# Designing a minibinder against a DUF427 domain-containing protein

The target is a DUF427 domain-containing protein: MPQRIPPQPGQESVWDYPRPPRLEPVSKRIQIIFNGQTIADTTAGYRVLETSHPPVYYLPPADIQMQYLQATTRGSFCEWKGNALYYHLSVGDKRVENVAWAYPTPTKNFQSIANYLAFYAQPMDACYVNSELVTPQPGEFYGGWITKDIVGPFKGTPGSWGW

Our starting binder is: QTFREQLDEFERRILRYLKDDQQRDAARRLFQRLRGFRFSDADSREILDFLRQFLQRAARGRGGDRFFFFHPQ

Predicted complex (target, then binder):
Amino acid sequence: MPQRIPPQPGQESVWDYPRPPRLEPVSKRIQIIFNGQTIADTTAGYRVLETSHPPVYYLPPADIQMQYLQATTRGSFCEWKGNALYYHLSVGDKRVENVAWAYPTPTKNFQSIANYLAFYAQPMDACYVNSELVTPQPGEFYGGWITKDIVGPFKGTPGSWGW
Amino acid sequence: QTFREQLDEFERRILRYLKDDQQRDAARRLFQRLRGFRFSDADSREILDFLRQFLQRAARGRGGDRFFFFHPQ
Repeated sequence: MPQRIPPQPGQESVWDYPRPPRLEPVSKRIQIIFNGQTIADTTAGYRVLETSHPPVYYLPPADIQMQYLQATTRGSFCEWKGNALYYHLSVGDKRVENVAWAYPTPTKNFQSIANYLAFYAQPMDACYVNSELVTPQPGEFYGGWITKDIVGPFKGTPGSWGW
Repeated sequence: QTFREQLDEFERRILRYLKDDQQRDAARRLFQRLRGFRFSDADSREILDFLRQFLQRAARGRGGDRFFFFHPQ
């Protein structure tokens, strides 16, 4: 276990998050901007909390501009949530491949987010949680969203294998 | 065939499929975690069904996209 950063009032430590992960609804406003377009804007999301990871937000398709998203053939396996499918995002002449994912047939404990989409933040113009600009989780594969109320250290930094 | 024996078989198949060292290490850690957890019989069946589905899709090898064991949480 790495040296923890003690959380201050109003902060959460990712090292207090559980494994197996917890799913919880969030009422915070979540926004995603790509190539000048609002891709998502919702207060009806969920977040997944797992040890060492900043939260991953799952957004309802009804609040996403799904016409900009096209399913791909990429997949991944999560031992907690099941098999994910991926989407690319195209707006105008800009395109990012495999930038979002969903679990269409999730495990029992994650049924509330069936078909909800989560997004990598790094390729977006901006992602916001209650108007705060998100910092993407470090590393190539992880999609956690960091805001000032979330403290690490975060899995994905160099030397973080095994976390 | 036991749950452990099935996990060993899935791990061998996945490691033959994966060429990237980071993905191979992620797969090894995943299977180490799965061996370390005590699952109910129902949860074990669910995990094996998802692994089977994953390998079936990966074996079809479509579209140039790759299958990963690093996933965005």

Every structure and every effect on binding we discuss comes from computation, not from experiment.

## The third helix and the loops on either side

We begin with L51→M, in the binder's third helix. If this swap is made, binding is expected to be comparable to that of the parent, meaning our best design so far. Leucine and methionine both rest against the target's F77, so one greasy side chain seems able to replace the other. We keep leucine.

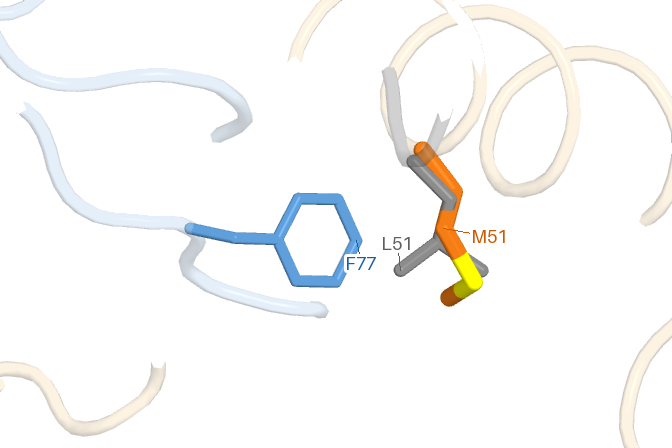
L51→M beside the target's F77, with the old side chain in gray, the new one in orange and target residues in blue. The close-ups each come from a single predicted structure, whose polar contacts are dashed; a bond that most other predictions lack is treated as absent in the text.

With F37→L and Q73→N together, the binder is predicted to grip the target worse. In the parent, loop residue F37 touches the target's P20 and W80, while the terminal Q73 meets the target's H53 and V56 and makes backbone hydrogen bonds to Y58 and K81. The variant cannot be placed reliably, so we can neither read its contacts nor blame one swap. We drop both.

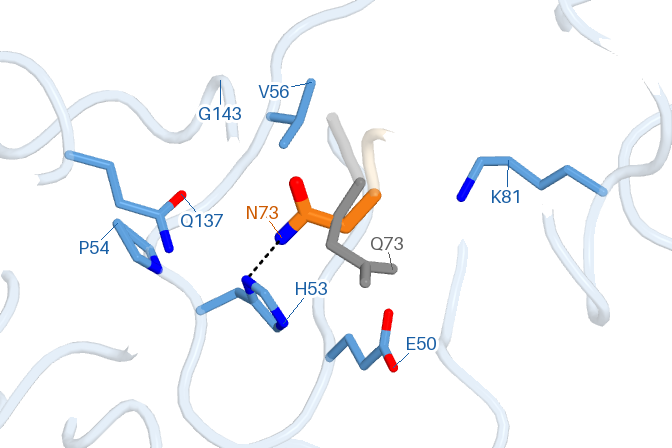
Q73→N, with target residues including H53, V56 and K81.

The F50→A variant is predicted to bind more avidly than the parent. This third-helix phenylalanine spreads across the target's F77, G82, N83, T105 and T107. Alanine keeps only the F77 contact and a backbone hydrogen bond to N83, while the binder's F37 now reaches the target's R19. Perhaps the ring crowds this surface. A50 goes into the parent.

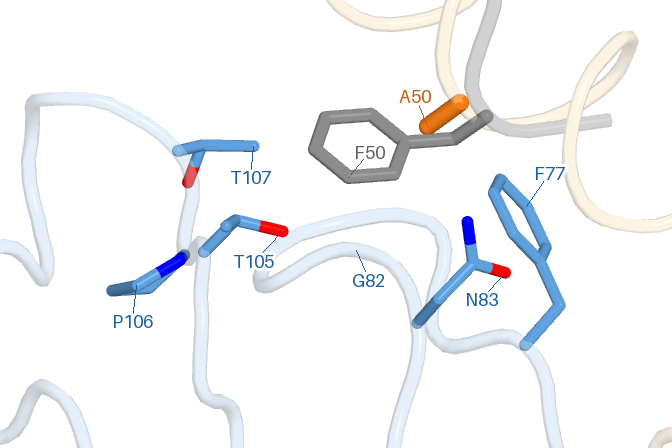
F50→A among the target's F77, G82, N83, T105 and T107.

## The first helix and the C-terminal tail

If R4→A and F70→E are made together, we expect the binder to bind better. Position 4, in the first helix, has no lasting target contact either way, and tail position 70 touches the target's F141 as either residue. Elsewhere, the binder's I47 settles against the target's F77 and E79, and its R33 leaves the like-charged target K155. That relief may help, but we cannot divide the credit. Both swaps carry forward.

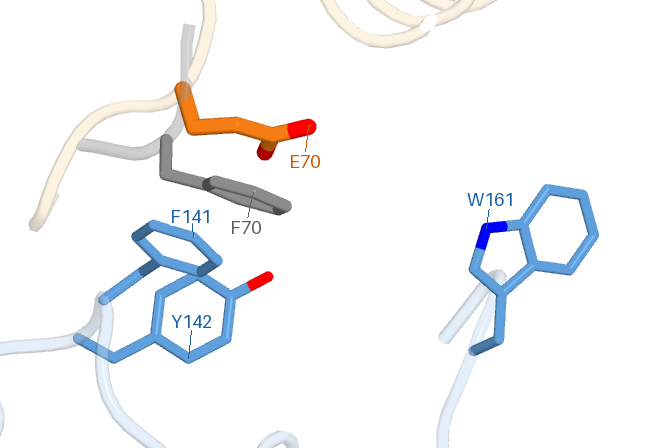
F70→E near the target's F141, Y142 and W161.

There is reason to expect that H71→W makes binding much weaker. This tail histidine lies against the target's F77 and C78 and hydrogen-bonds to E79. Tryptophan only grazes the target's E79 and Y142, and the binder's neighboring P72 loses its backbone hydrogen bond with the target's G143. The larger ring probably does not fit, so we discard it.

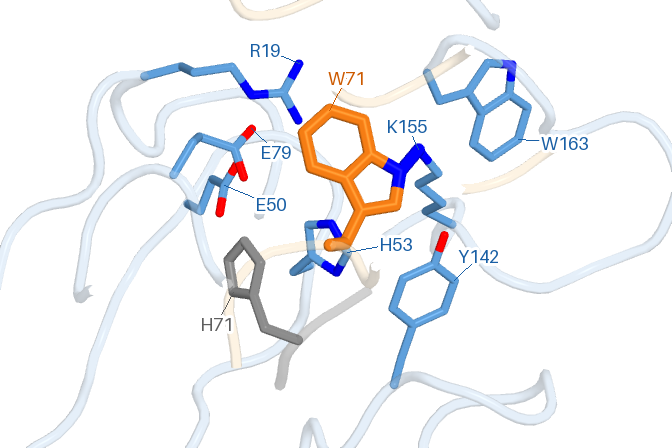
H71→W, with the old binder overlaid on the new pose and target residues including E79, Y142 and K155.

If F67→L is made, predicted binding is comparable. Either side chain sits against the target's G75, while nearby binder residues rearrange their hydrogen bonds to the target's T73. An aromatic ring seems unnecessary at this tail position, and the parent stands.

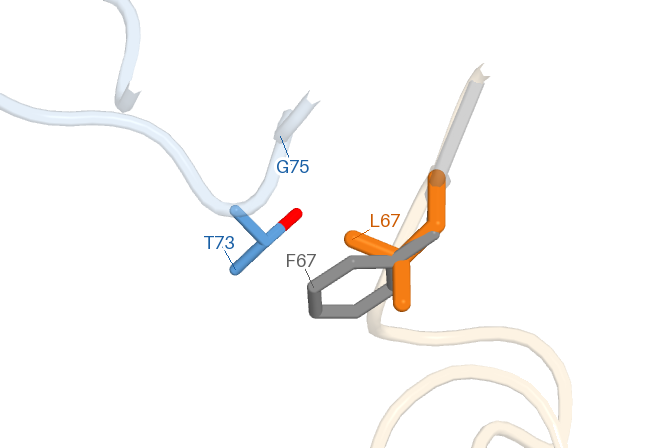
F67→L beside the target's T73 and G75.

With H71→S, the modelled binder grips the target better. Serine gives up histidine's contacts with the target's F77 and E79 but stays against C78, and the binder's F68 gains the target's S76. Set beside tryptophan, this suggests a tight site where a small residue lets the tail settle. We adopt S71.

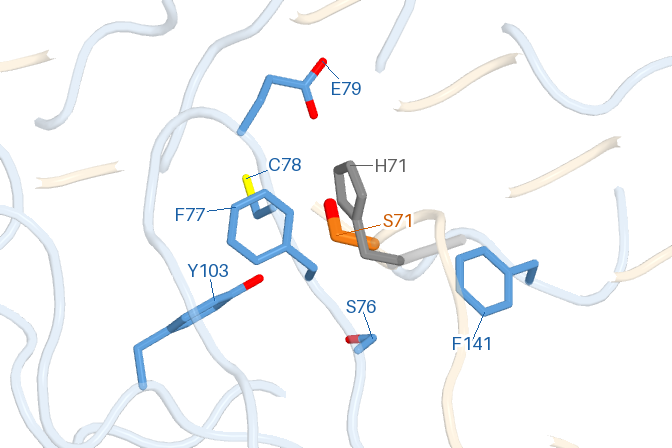
H71→S among the target's S76, F77, C78, E79 and Y103.

The F68→Y variant is expected to bind about as well as the parent. Tyrosine adds a hydrogen bond to the target's R74 but loses the F141 contact. Both residues pair their backbone with the target's G75 and F77, much as neighboring strands do, and that may matter more. F68 stays.

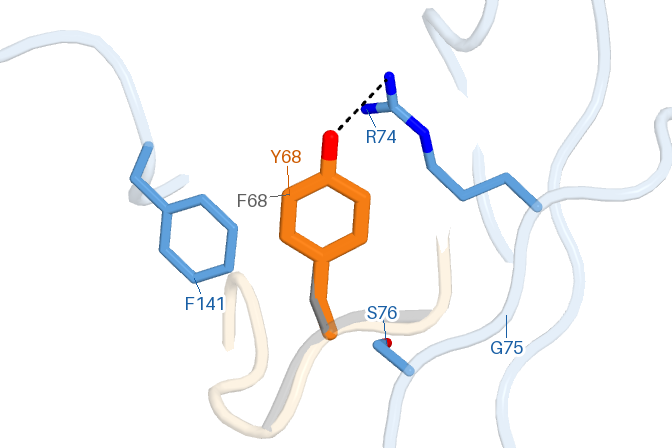
F68→Y with the target's R74, G75, S76 and F141.

## Helix contacts and the tail

If L51→Q is made, the binder is predicted to bind far worse. Glutamine still touches the target's F77, but the binder's I47 loses the target's F77 and E79. Since the similarly sized methionine is tolerated, the likely trouble is a polar amide in a greasy contact. We keep leucine.

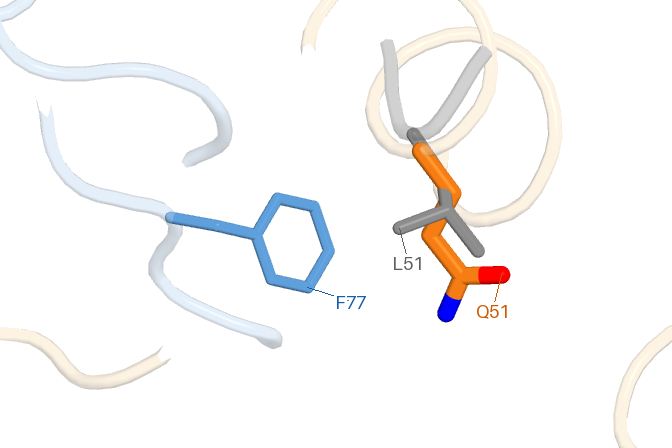
L51→Q against the target's F77.

There is reason to expect that Q73→G makes binding stronger. Glycine sheds the side-chain contacts with the target's E50, H53 and V56, yet keeps the backbone hydrogen bonds to Y58 and K81. The binder's E70 gains a salt bridge with the target's K155, and its S71 a hydrogen bond to the target's Y103, although its P72 leaves the target's Y86 and Y120. Removing the side chain may let the tail seat more favorably. G73 joins the parent.

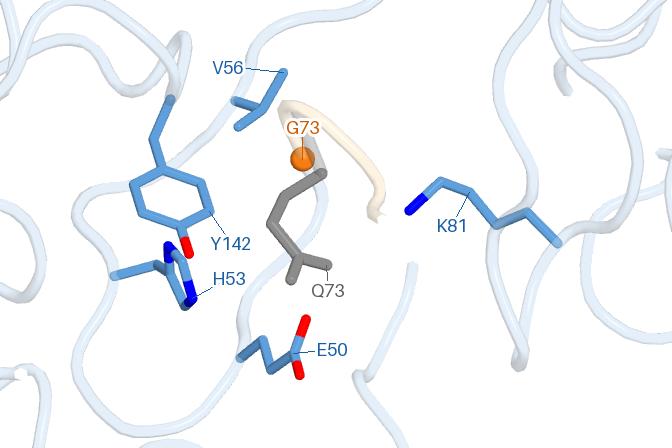
Q73→G with the target's E50, H53, V56, K81 and Y142.

If E46→M is made, binding is expected to be much poorer. This third-helix glutamate touches the target's T107 and K108 and hydrogen-bonds to the K108 backbone. Methionine keeps only T107, and the binder's I47 slips off the target's F77. The binder's D43 picks up a bond to the K108 backbone, but apparently cannot compensate. Glutamate stays.

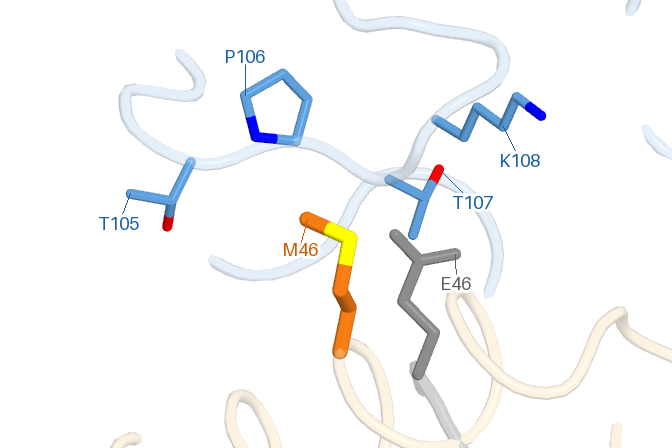
E46→M beside the target's T105, P106, T107 and K108.

With K19→T and F68→Y, the binder is expected to grip the target about the same. Loop position 19 makes no steady contact before or after, and tyrosine reproduces phenylalanine's contacts with the target's R74, S76 and F141. The binder's R66 loses a hydrogen bond to the target's T73, at no evident cost. Neither swap is kept.

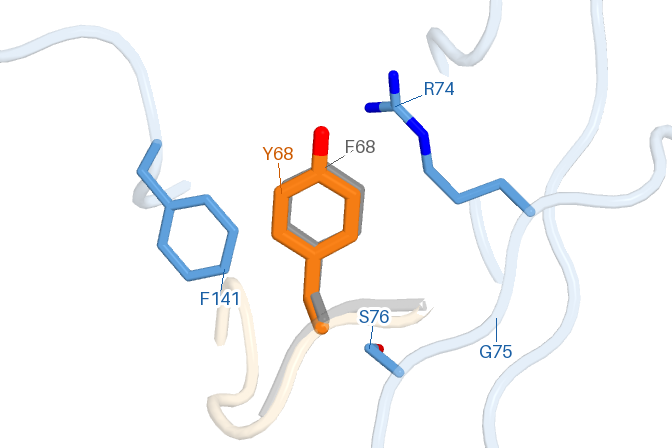
F68→Y near the target's R74, G75, S76 and F141.

The I47→L variant is predicted to bind less avidly than the parent. Isoleucine reaches both F77 and E79 of the target from the third helix, whereas leucine reaches only E79, and the binder's F54 loses the target's S76. These side chains are isomers, so shape is the probable explanation. We retain isoleucine.

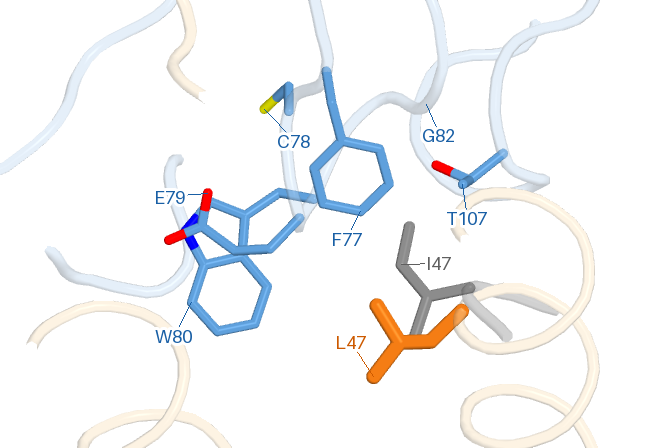
I47→L among the target's F77, C78, E79 and W80.

If F68→Y is made alone on the current parent, the binder is predicted to bind equally well. Tyrosine now keeps the target's F141 and also hydrogen-bonds to R74, while the binder's R66 again loses a bond to the target's T73. The hydroxyl seems to bring no net benefit, and the parent is unchanged.

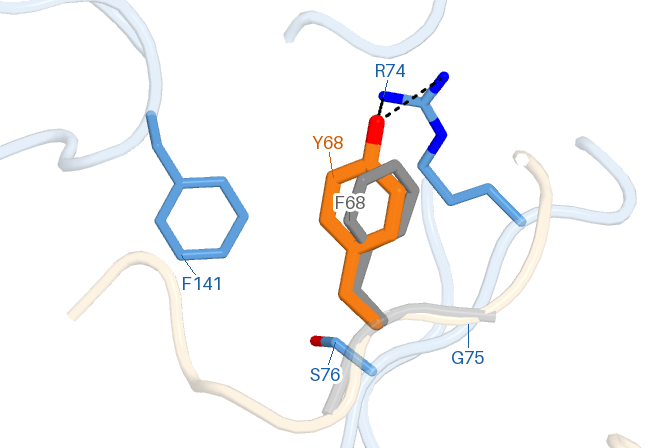
F68→Y alongside the target's R74, G75, S76 and F141.

## The second helix and the tail

There is reason to expect that L30→F makes binding much weaker. Both side chains touch the target's F77 from the second helix, and the binder even gains contacts elsewhere, so the contacts do not explain the drop. The ring may be too bulky for the space between the helices and the target. Leucine stays.

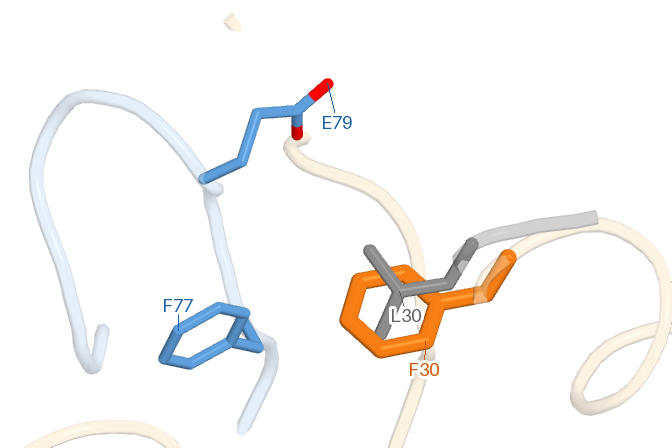
L30→F near the target's F77 and E79.

If R66→D is made, computed binding is comparable. Like arginine, aspartate at this tail position hydrogen-bonds to the target's T73 and pairs its backbone with G75. It adds a salt bridge with the target's R74, but the bridge may do little more than replace bonds to water. We keep arginine.

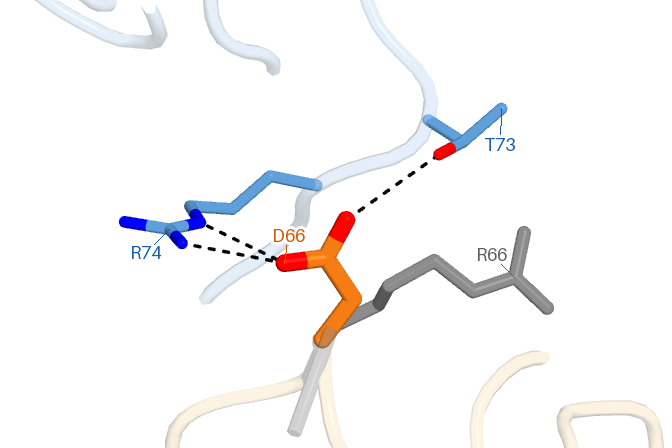
R66→D beside the target's T73 and R74.

With F68→M, the modelled binder grips the target about the same. Methionine preserves phenylalanine's side-chain contacts and backbone pairing, and also reaches the target's Y86. The position evidently needs no ring, but we have no reason to change the parent.

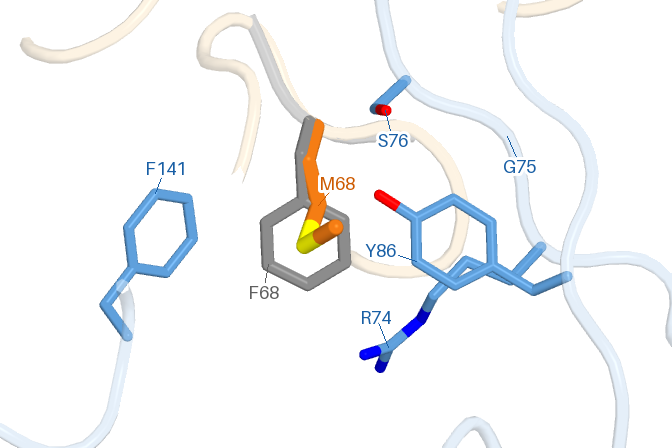
F68→M with the target's R74, G75, S76, Y86 and F141.

The R66→E variant is predicted to bind about as well as the parent. Glutamate trades arginine's contacts with the target's T73 for a salt bridge with R74, while the backbone bond with G75 persists. Charge seems to matter little here, and R66 stays.

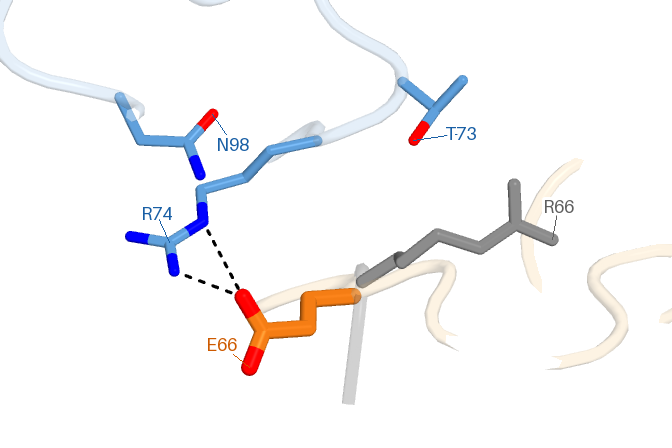
R66→E with the target's T73, R74 and N98.

## What this target wants

Our best design carries R4→A, F50→A, F70→E, H71→S and Q73→G. Its interface is modelled with confidence, and it is predicted to bind far better than the starting binder.

Its sequence is: QTFAEQLDEFERRILRYLKDDQQRDAARRLFQRLRGFRFSDADSREILDALRQFLQRAARGRGGDRFFFESPG

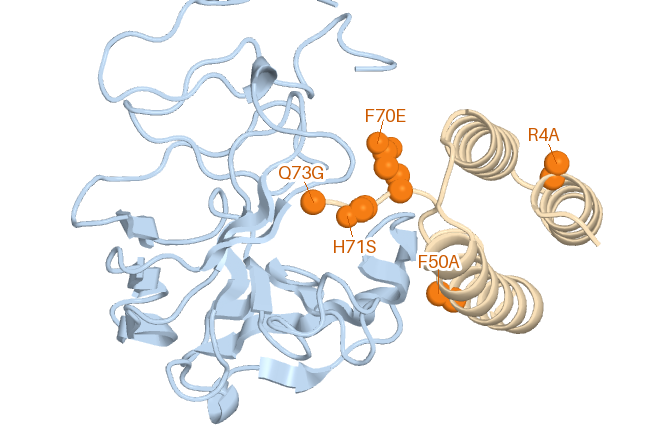
The whole final complex, with the target in pale blue, the binder in pale orange and side chains that differ from the start as orange spheres.

The predictions favor well-fitted nonpolar side chains around the target's F77. On the binder, that means leucine at 30, isoleucine at 47 and leucine or methionine at 51, with a small alanine at 50. They also favor the binder's E46, which hydrogen-bonds to the target's K108 backbone. The binder's F37 and F39 cover the target's W80, and its R33 pairs with the target's E79, though none of these is tested alone.

Along the binder's tail, the predictions favor keeping the backbone bonds to the target's G75, F77, G143, Y58 and K81, with small residues at binder positions 71 and 73. The binder's E70 complements the target's K155, although its own contribution is not isolated. Binder positions 66 to 68 accept all the alternatives tried.

What the predictions advise against on the binder is a large ring at 30, 50 or 71, a polar amide at 51, leucine at 47 and a greasy replacement for E46. In these models, an extra contact is no guarantee of tighter predicted binding, and a smaller side chain sometimes serves better.